Editing a nanobody against a (2Fe-2S)-binding protein

The starting design was a 122-residue nanobody set against a (2Fe-2S)-binding protein from Myxococcia, possibly just one domain of it. All structures and binding effects described here come from computation, and none was measured.

Target sequence: MPRLVFERTGFVVDYPDGVSVAEACDRDIRAGVPFSCRHANCGICRLEVTEGMDLCEPRTEWEDELLTYLKERPSVRLGCQLRIAAGAGVVRLRVI

Starting nanobody: EVQLQASGGGFVQPGGSLRLSCAASGATSDVNWMGWFRQAPGKEREFVSAIISFRSNIHYYADSVKGRFTISRDNSKNTVYLQMNSLRAEDTATYYCAWNDLRRSGGDYFYWGQGTQVTVSS

Computed backbone of the complex, before any changes:
Amino acid sequence: MPRLVFERTGFVVDYPDGVSVAEACDRDIRAGVPFSCRHANCGICRLEVTEGMDLCEPRTEWEDELLTYLKERPSVRLGCQLRIAAGAGVVRLRVI
Amino acid sequence: EVQLQASGGGFVQPGGSLRLSCAASGATSDVNWMGWFRQAPGKEREFVSAIISFRSNIHYYADSVKGRFTISRDNSKNTVYLQMNSLRAEDTATYYCAWNDLRRSGGDYFYWGQGTQVTVSS
Repeated sequence: MPRLVFERTGFVVDYPDGVSVAEACDRDIRAGVPFSCRHANCGICRLEVTEGMDLCEPRTEWEDELLTYLKERPSVRLGCQLRIAAGAGVVRLRVI
Repeated sequence: EVQLQASGGGFVQPGGSLRLSCAASGATSDVNWMGWFRQAPGKEREFVSAIISFRSNIHYYADSVKGRFTISRDNSKNTVYLQMNSLRAEDTATYYCAWNDLRRSGGDYFYWGQGTQVTVSS
């Protein structure tokens, strides 16, 4: 069961079946992740995964294209595209 | 330093129209977010509309304003406009222009203009 930790706000939540980060944020404003386009077009929702990348599904094609264009590190994801699989561990997310 | 000057707010009857404008000075990024949020008393600030300045200048709208509001940009003046038609009482809010250099950082580092009040009342 992954535990999601939103570092900026200190918000912690468990999702035993996994979750999309956008859905987790929509359920509780304490997640504190900003959104605009939600379609991998702007980069407003950028997060760094500081722990638990092995539970993160790979970047989507559009996500990878945008983050490569913006010259972001491999640890950076778009909150609107990031899906967390079910599994043991902690996924730590830092707004950037 | 980016500075934003917003104008065009006012008092209008339901069904009326207003046009907001926001000029950005000091903005040098070729990949940017420029747009509008709004905040009504006692409510959270919410996204309204934006233009993202790369690829083909992508336009986005909150569901609550789609079909009524139109965002546009004058590239020569680095100015964004929000045409607000068919205004409703629930559109009453302080409207904030915002700008983000998408090459530098995500959404924690918006530059904000001063708000402009929009009041829709009969």

Numbering runs sequentially along each chain, without an antibody scheme. The nanobody lay across the target loop running from Ser36 to Ile44. In CDR1, Trp33 met the target's Ser36 and Ile44. In CDR2, Phe54 rested on the target's helical Leu66 and Tyr69, while Arg55 bonded to its Asn41 and Glu65. CDR3 covered the target's Ile44 and reached its Arg8, Arg46 and terminal Ile96.

The first design carried D108G in CDR3 and was expected to enhance affinity. Asp108 had formed a salt bridge with the target's Arg8 and packed on its Val95, whereas glycine only grazed that region. Lost contacts do not explain a gain, though glycine may have eased the loop's backbone. The edit was kept.

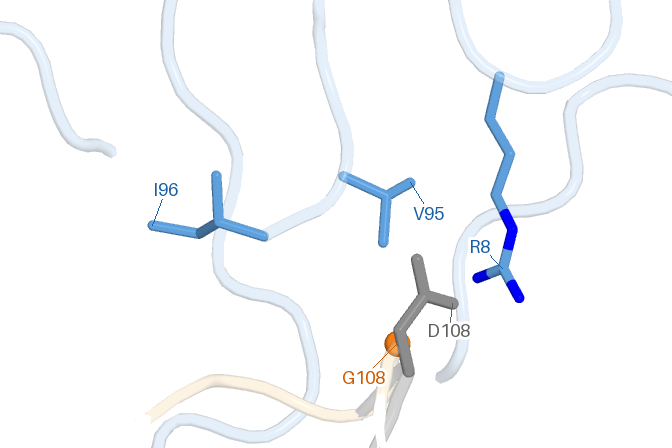
D108G near the target's Arg8, Val95 and Ile96, with the old side chain gray, the new one orange and target residues blue. These views use one predicted model apiece and draw its polar contacts as dashes; the text follows the consensus of the predictions, so the two can differ.

G106S, also in CDR3, was expected to reduce affinity. Gly106 had made a backbone-to-backbone hydrogen bond with the target's Ile96, and the serine design could not be placed reliably. A side chain may have been hard to accommodate in the loop as it then lay, and the edit was dropped.

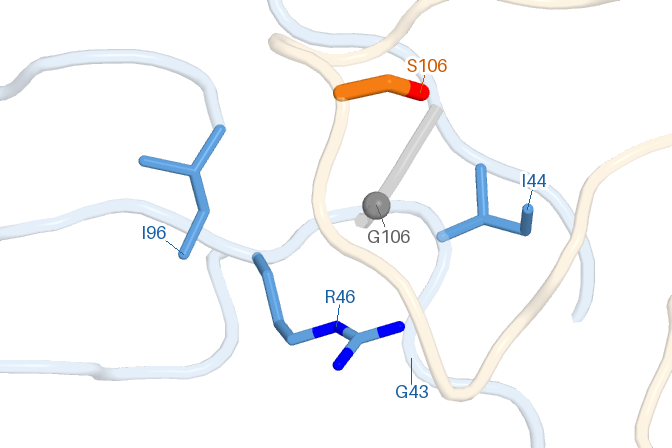
G106S laid onto the earlier pose, beside the target's Gly43, Ile44, Arg46 and Ile96.

With W33T+G106S+G107S, the prediction was for enhanced affinity. The pose shifted: Thr33 bonded to the backbone of the target's Asn41, giving up tryptophan's contacts with Ser36 and Ile44, and the nanobody's Phe47 and Ala50 also settled against Asn41. Ser106 made hydrogen bonds to the target's Ile96, while position 107 lost its backbone bond to Ile44. Serine at 106 thus seemed to depend on its context. All three edits were carried forward, with no way to divide the credit.

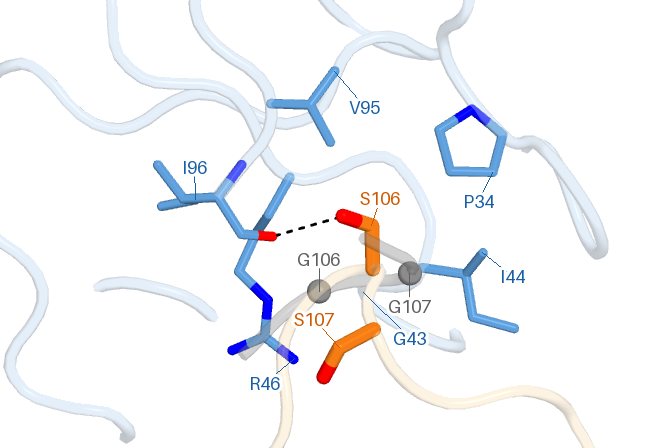
G106S and G107S beside the target's Pro34, Gly43, Ile44, Arg46, Val95 and Ile96.

H59M in CDR2 was expected to reduce affinity sharply, and was discarded. His59 had hydrogen-bonded to the target's Asn41 and the backbone of His39 while packing on Trp62. Methionine cannot reproduce the ring's polar bonds, which may be why no dependable pose emerged.

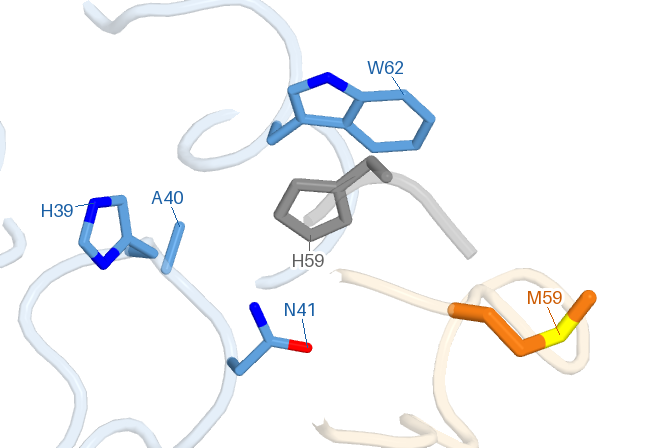
H59M laid onto the earlier pose, near the target's His39, Ala40, Asn41 and Trp62.

Trimming a CDR2 side chain with I52V was expected to enhance affinity, giving a new best design so far. Valine packed on the target's Asn41 just as isoleucine had, and the nanobody's Ser106 gained contact with Ile44. The shorter side chain may have allowed a closer fit.

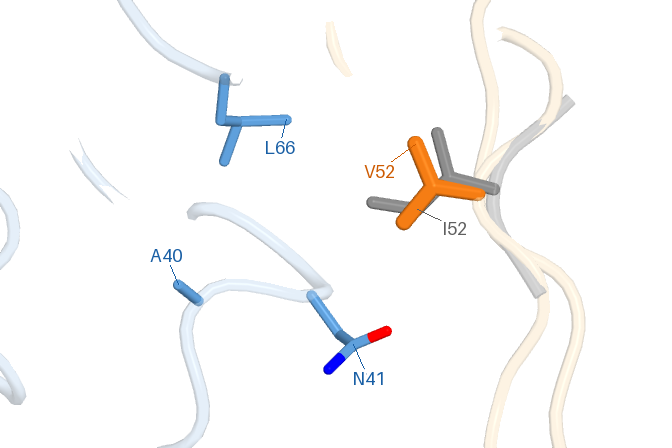
I52V beside the target's Ala40, Asn41 and Leu66.

Next came N100L+F110W in CDR3, also expected to enhance affinity. Leu100 traded asparagine's hydrogen bond to the backbone of the target's Cys42 for packing on Cys42 and Ile44. Trp110 kept phenylalanine's contacts with those two residues and added a hydrogen bond to the target's Ser36. Fuller nonpolar cover of this patch plausibly outweighed the hydrogen bonds lost by the nanobody's His59 and Ser106. The pair was kept, although neither edit was tested alone.

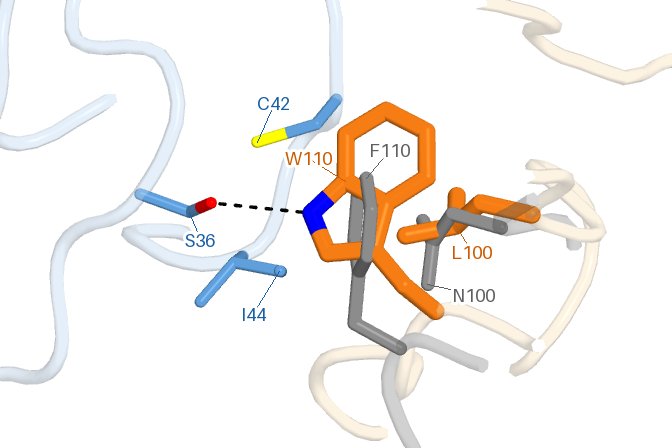
N100L and F110W against the target's Ser36, Cys42 and Ile44.

For N57L in CDR2, a large reduction in affinity was expected. Asn57 had only brushed the target's Trp62, yet the leucine design had no trustworthy pose. So faint a contact does not explain the loss, and the asparagine stayed.

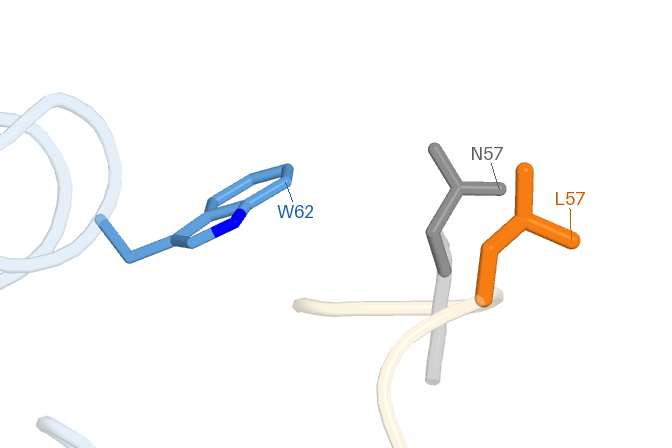
N57L near the target's Trp62.

S105N in CDR3 was expected to leave affinity about the same. Serine had skimmed the target's Ile96, and asparagine added only glancing contacts with Arg46 and Glu72. Neither small polar residue took a firm hold, and the edit was not adopted.

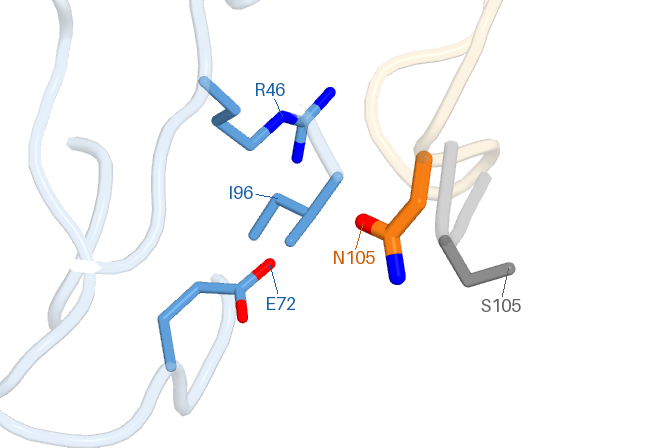
S105N near the target's Arg46, Glu72 and Ile96.

The design with F54L+S107A was expected to lose much of its affinity and was set aside. Phe54 had packed on the target's Glu65, Leu66 and Tyr69, while Ser107 scarcely reached Ile96. The new complex could not be modelled with confidence. Losing the broad aromatic ring seemed the likelier cause, though this design alone could not separate the edits.

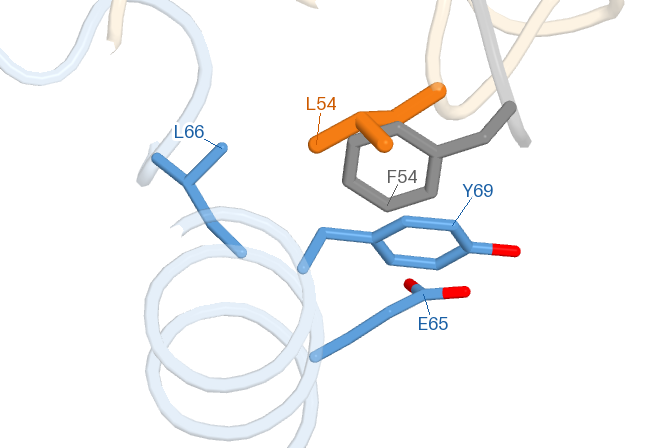
F54L beside the target's Glu65, Leu66 and Tyr69.

No appreciable change in affinity was expected from I51W in CDR2. Neither isoleucine nor tryptophan made lasting contact with the target, so the extra bulk apparently had nothing to grip. The best design so far kept isoleucine.

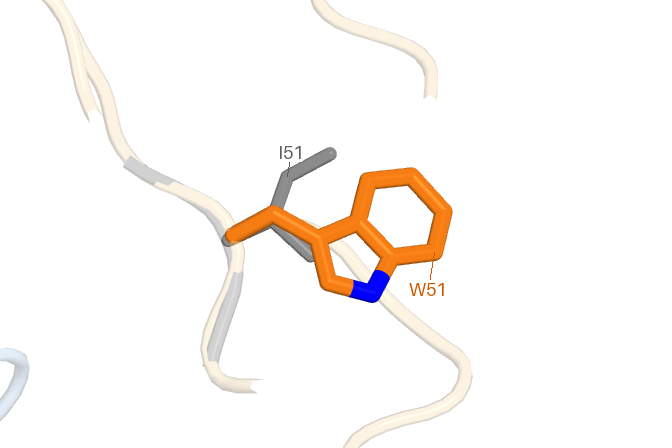
I51W, with no target residue close enough to be drawn.

On its own, S107A was expected to have little effect on affinity, and it was not kept. Alanine, like serine, only grazed the target's Ile96. This pointed to F54L as the damaging half of the earlier pair.

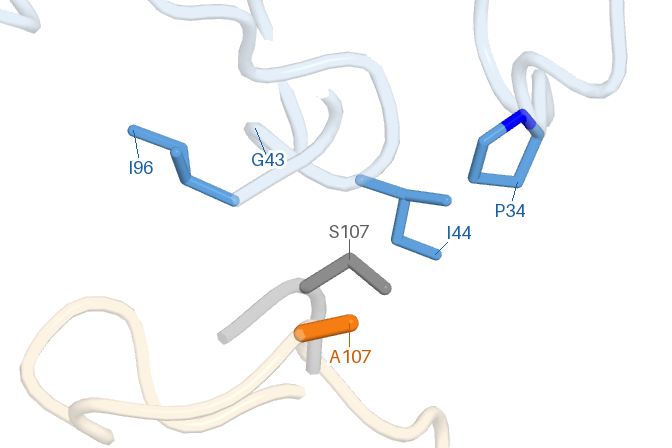
S107A near the target's Pro34, Gly43, Ile44 and Ile96.

N57T+S105N+Y109R was expected to reduce affinity greatly, and none of it was adopted. Asn57 and Ser105 had lightly touched the target's Trp62 and Ile96, and Tyr109 in CDR3 had no stable contact. The design yielded no reliable pose, which those sparse contacts do not explain.

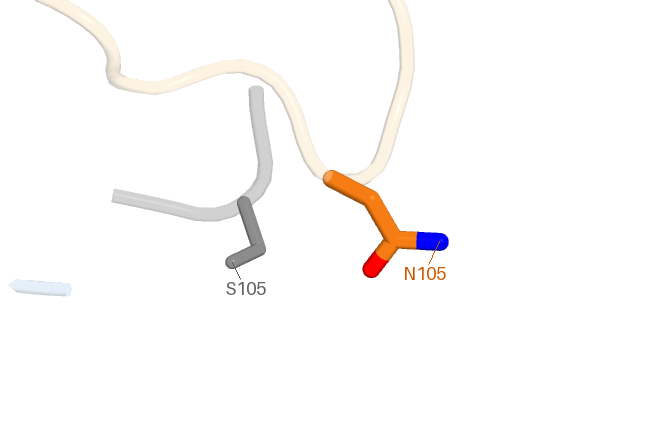
S105N laid onto the earlier pose, with no target residue close enough to be drawn.

A steep drop in affinity was likewise expected for N57T+R103T+S105N, which was rejected. Arg103 in CDR3 had only brushed the target's Leu70, and again the placement was uncertain. Since S105N had been neutral alone, suspicion fell on the other edits or their combination.

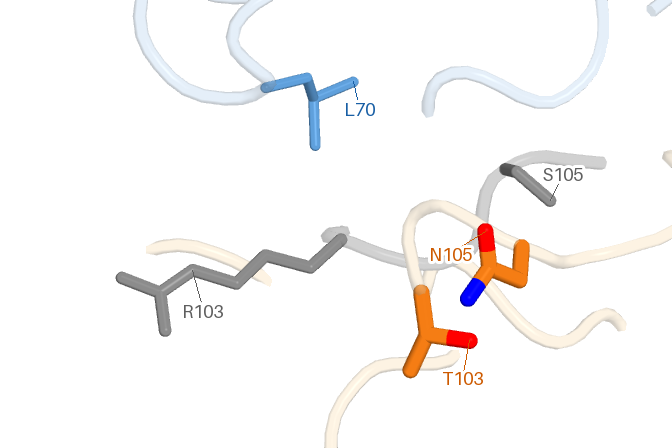
R103T and S105N, with the target's Leu70.

Removing a side chain with F54G was expected to reduce affinity severely. Where the ring had covered the target's Glu65, Leu66 and Tyr69, glycine hardly reached Tyr69. The pose shifted, and the nanobody's Arg55 lost its hydrogen bonds to Ala40 and Asn41. Together with the leucine result, this suggested that the ring helped seat all of CDR2. Phe54 was retained.

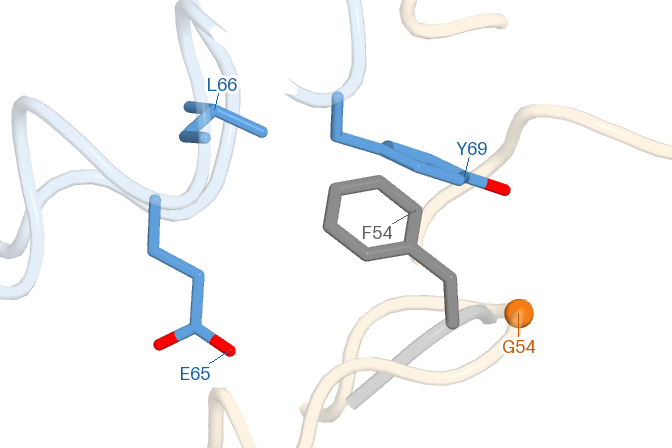
F54G beside the target's Glu65, Leu66 and Tyr69.

V52P+R55K+S106D was also expected to bring a large reduction in affinity. Arg55 had hydrogen-bonded to the target's Asn41 and the backbones of Ala40 and Trp62, and formed a salt bridge with Glu65. Lysine, with the same charge but fewer bonding directions, merely skimmed Glu65. Pro52 loosened the packing on the target's Asn41, and Asp106 made no consistent contact. The lost arginine network was a plausible cause, but no edit was isolated, and all were dropped.

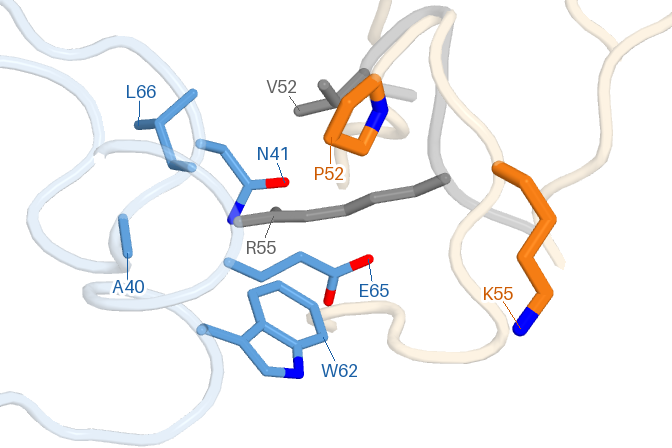
R55K and V52P near the target's Ala40, Asn41, Trp62, Glu65 and Leu66.

With S107R, affinity was expected to stay roughly level. Arginine reached further than serine and packed on the target's Pro34 and Val95, but brought its positive charge close to Arg8. Repulsion, along with some lost CDR2 packing, may have cancelled the new contacts. Serine stayed.

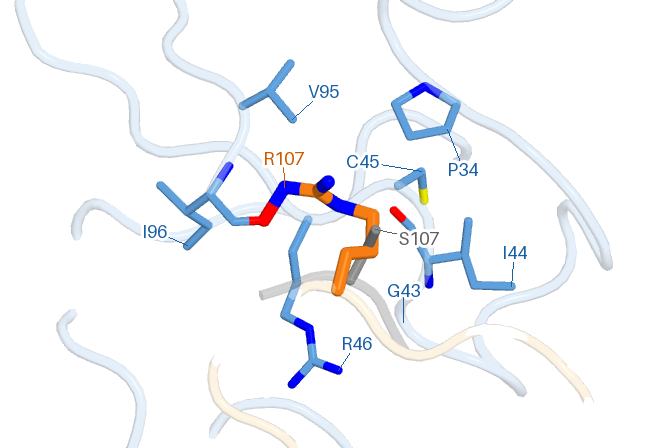
S107R among the target's Pro34, Gly43, Ile44, Cys45, Arg46, Val95 and Ile96.

N57T+I58V+S105N was expected to enhance affinity and became the best design so far. Thr57 still only grazed the target's Trp62, position 58 remained without steady contact, and Asn105 brushed Glu72 and Ile96. The nanobody's Ser106, however, regained its backbone hydrogen bond with Ile96. The effect was probably indirect. N57T and S105N had both appeared in two much poorer designs, so either I58V helped here or Y109R and R103T had done harm there.

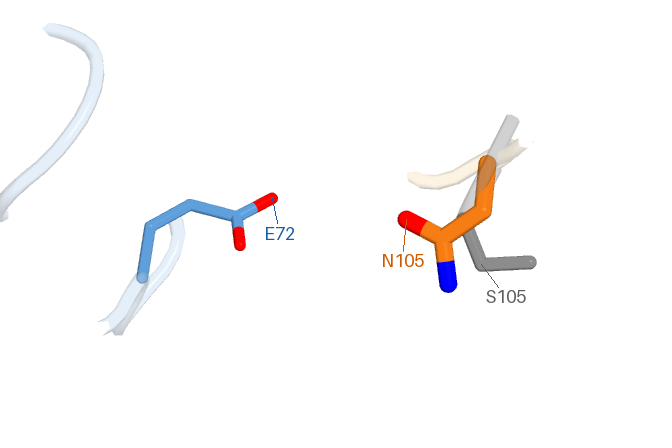
S105N near the target's Glu72.

R55Q was expected to reduce affinity and was not kept. Glutamine packed on and hydrogen-bonded to the target's Glu65, but lost the salt bridge and arginine's bonds to Ala40, Asn41 and Trp62. A shorter, neutral side chain apparently could not tie the target's loop and helix together in the same way.

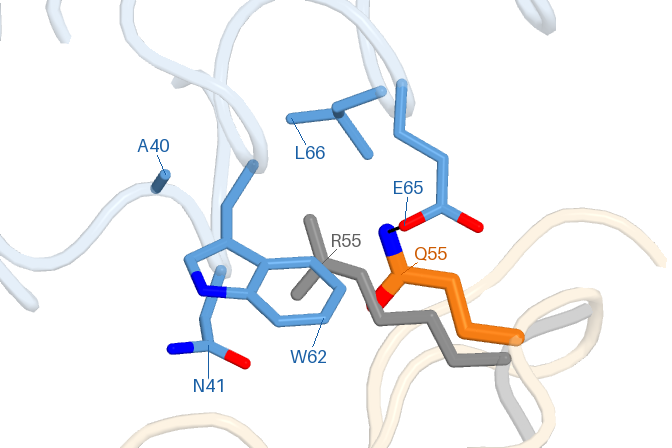
R55Q near the target's Ala40, Asn41, Trp62, Glu65 and Leu66.

S106A left the expected affinity essentially unchanged, so serine remained. Ser106 had packed on the target's Ile96 and bonded to its backbone, while alanine made only light contacts with Gly43, Ile44, Arg46 and Ile96. That bond therefore seemed dispensable in this setting.

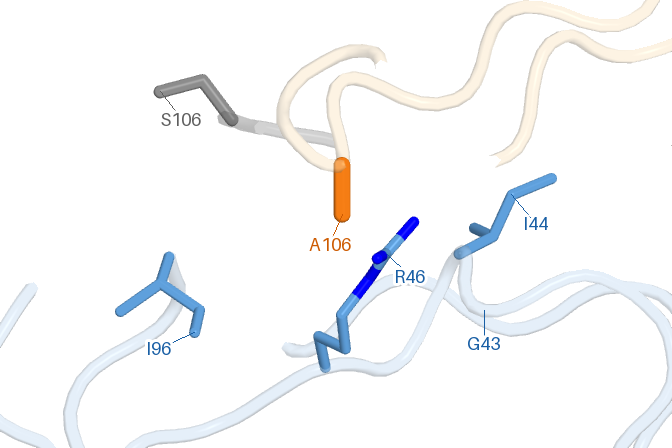
S106A near the target's Gly43, Ile44, Arg46 and Ile96.

The best design overall carried W33T+I52V+N57T+I58V+N100L+S105N+G106S+G107S+D108G+F110W. Its interface was predicted with confidence, and it was expected to have far higher affinity than the starting design.

Final nanobody: EVQLQASGGGFVQPGGSLRLSCAASGATSDVNTMGWFRQAPGKEREFVSAIVSFRSTVHYYADSVKGRFTISRDNSKNTVYLQMNSLRAEDTATYYCAWLDLRRNSSGYWYWGQGTQVTVSS

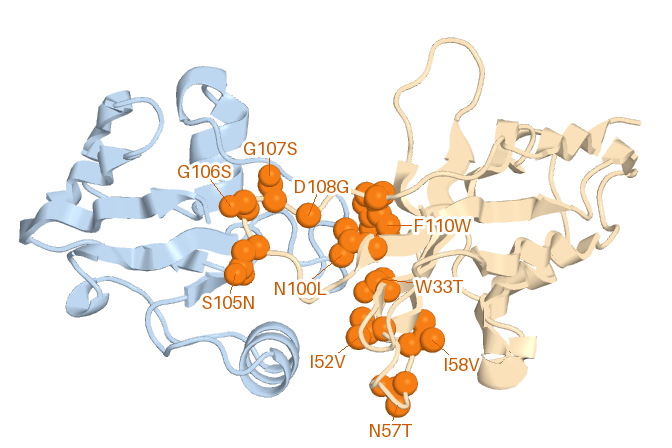
The final complex, with the target pale blue, the nanobody pale orange and side chains that differ from the start as orange spheres.

The predictions favored a firm CDR2 hold on the target's loop and helix: an aromatic ring at 54 against Glu65, Leu66 and Tyr69, arginine at 55 linking Ala40 and Asn41 to Trp62 and Glu65, and histidine at 59 bonding to the His39 backbone. Around the target's Asn41 they favored the nanobody's compact Thr33, Ala50 and Val52, alongside Phe47. Over the target's Cys42 and Ile44 they favored large nonpolar side chains, with Leu100 and Trp110 covering both and Leu102 extending from Cys42 to Leu66 and Leu70.

The CDR3 stretch from 105 to 107 accepted several substitutions, though context mattered, and glycine at 108 was preferred to a salt-bridging aspartate. Bulk at 51 and positive charge near the target's Arg8 brought no predicted gain. The edits to avoid were those that shrank Phe54, replaced Arg55, removed the polar ring of His59 or put leucine at 57.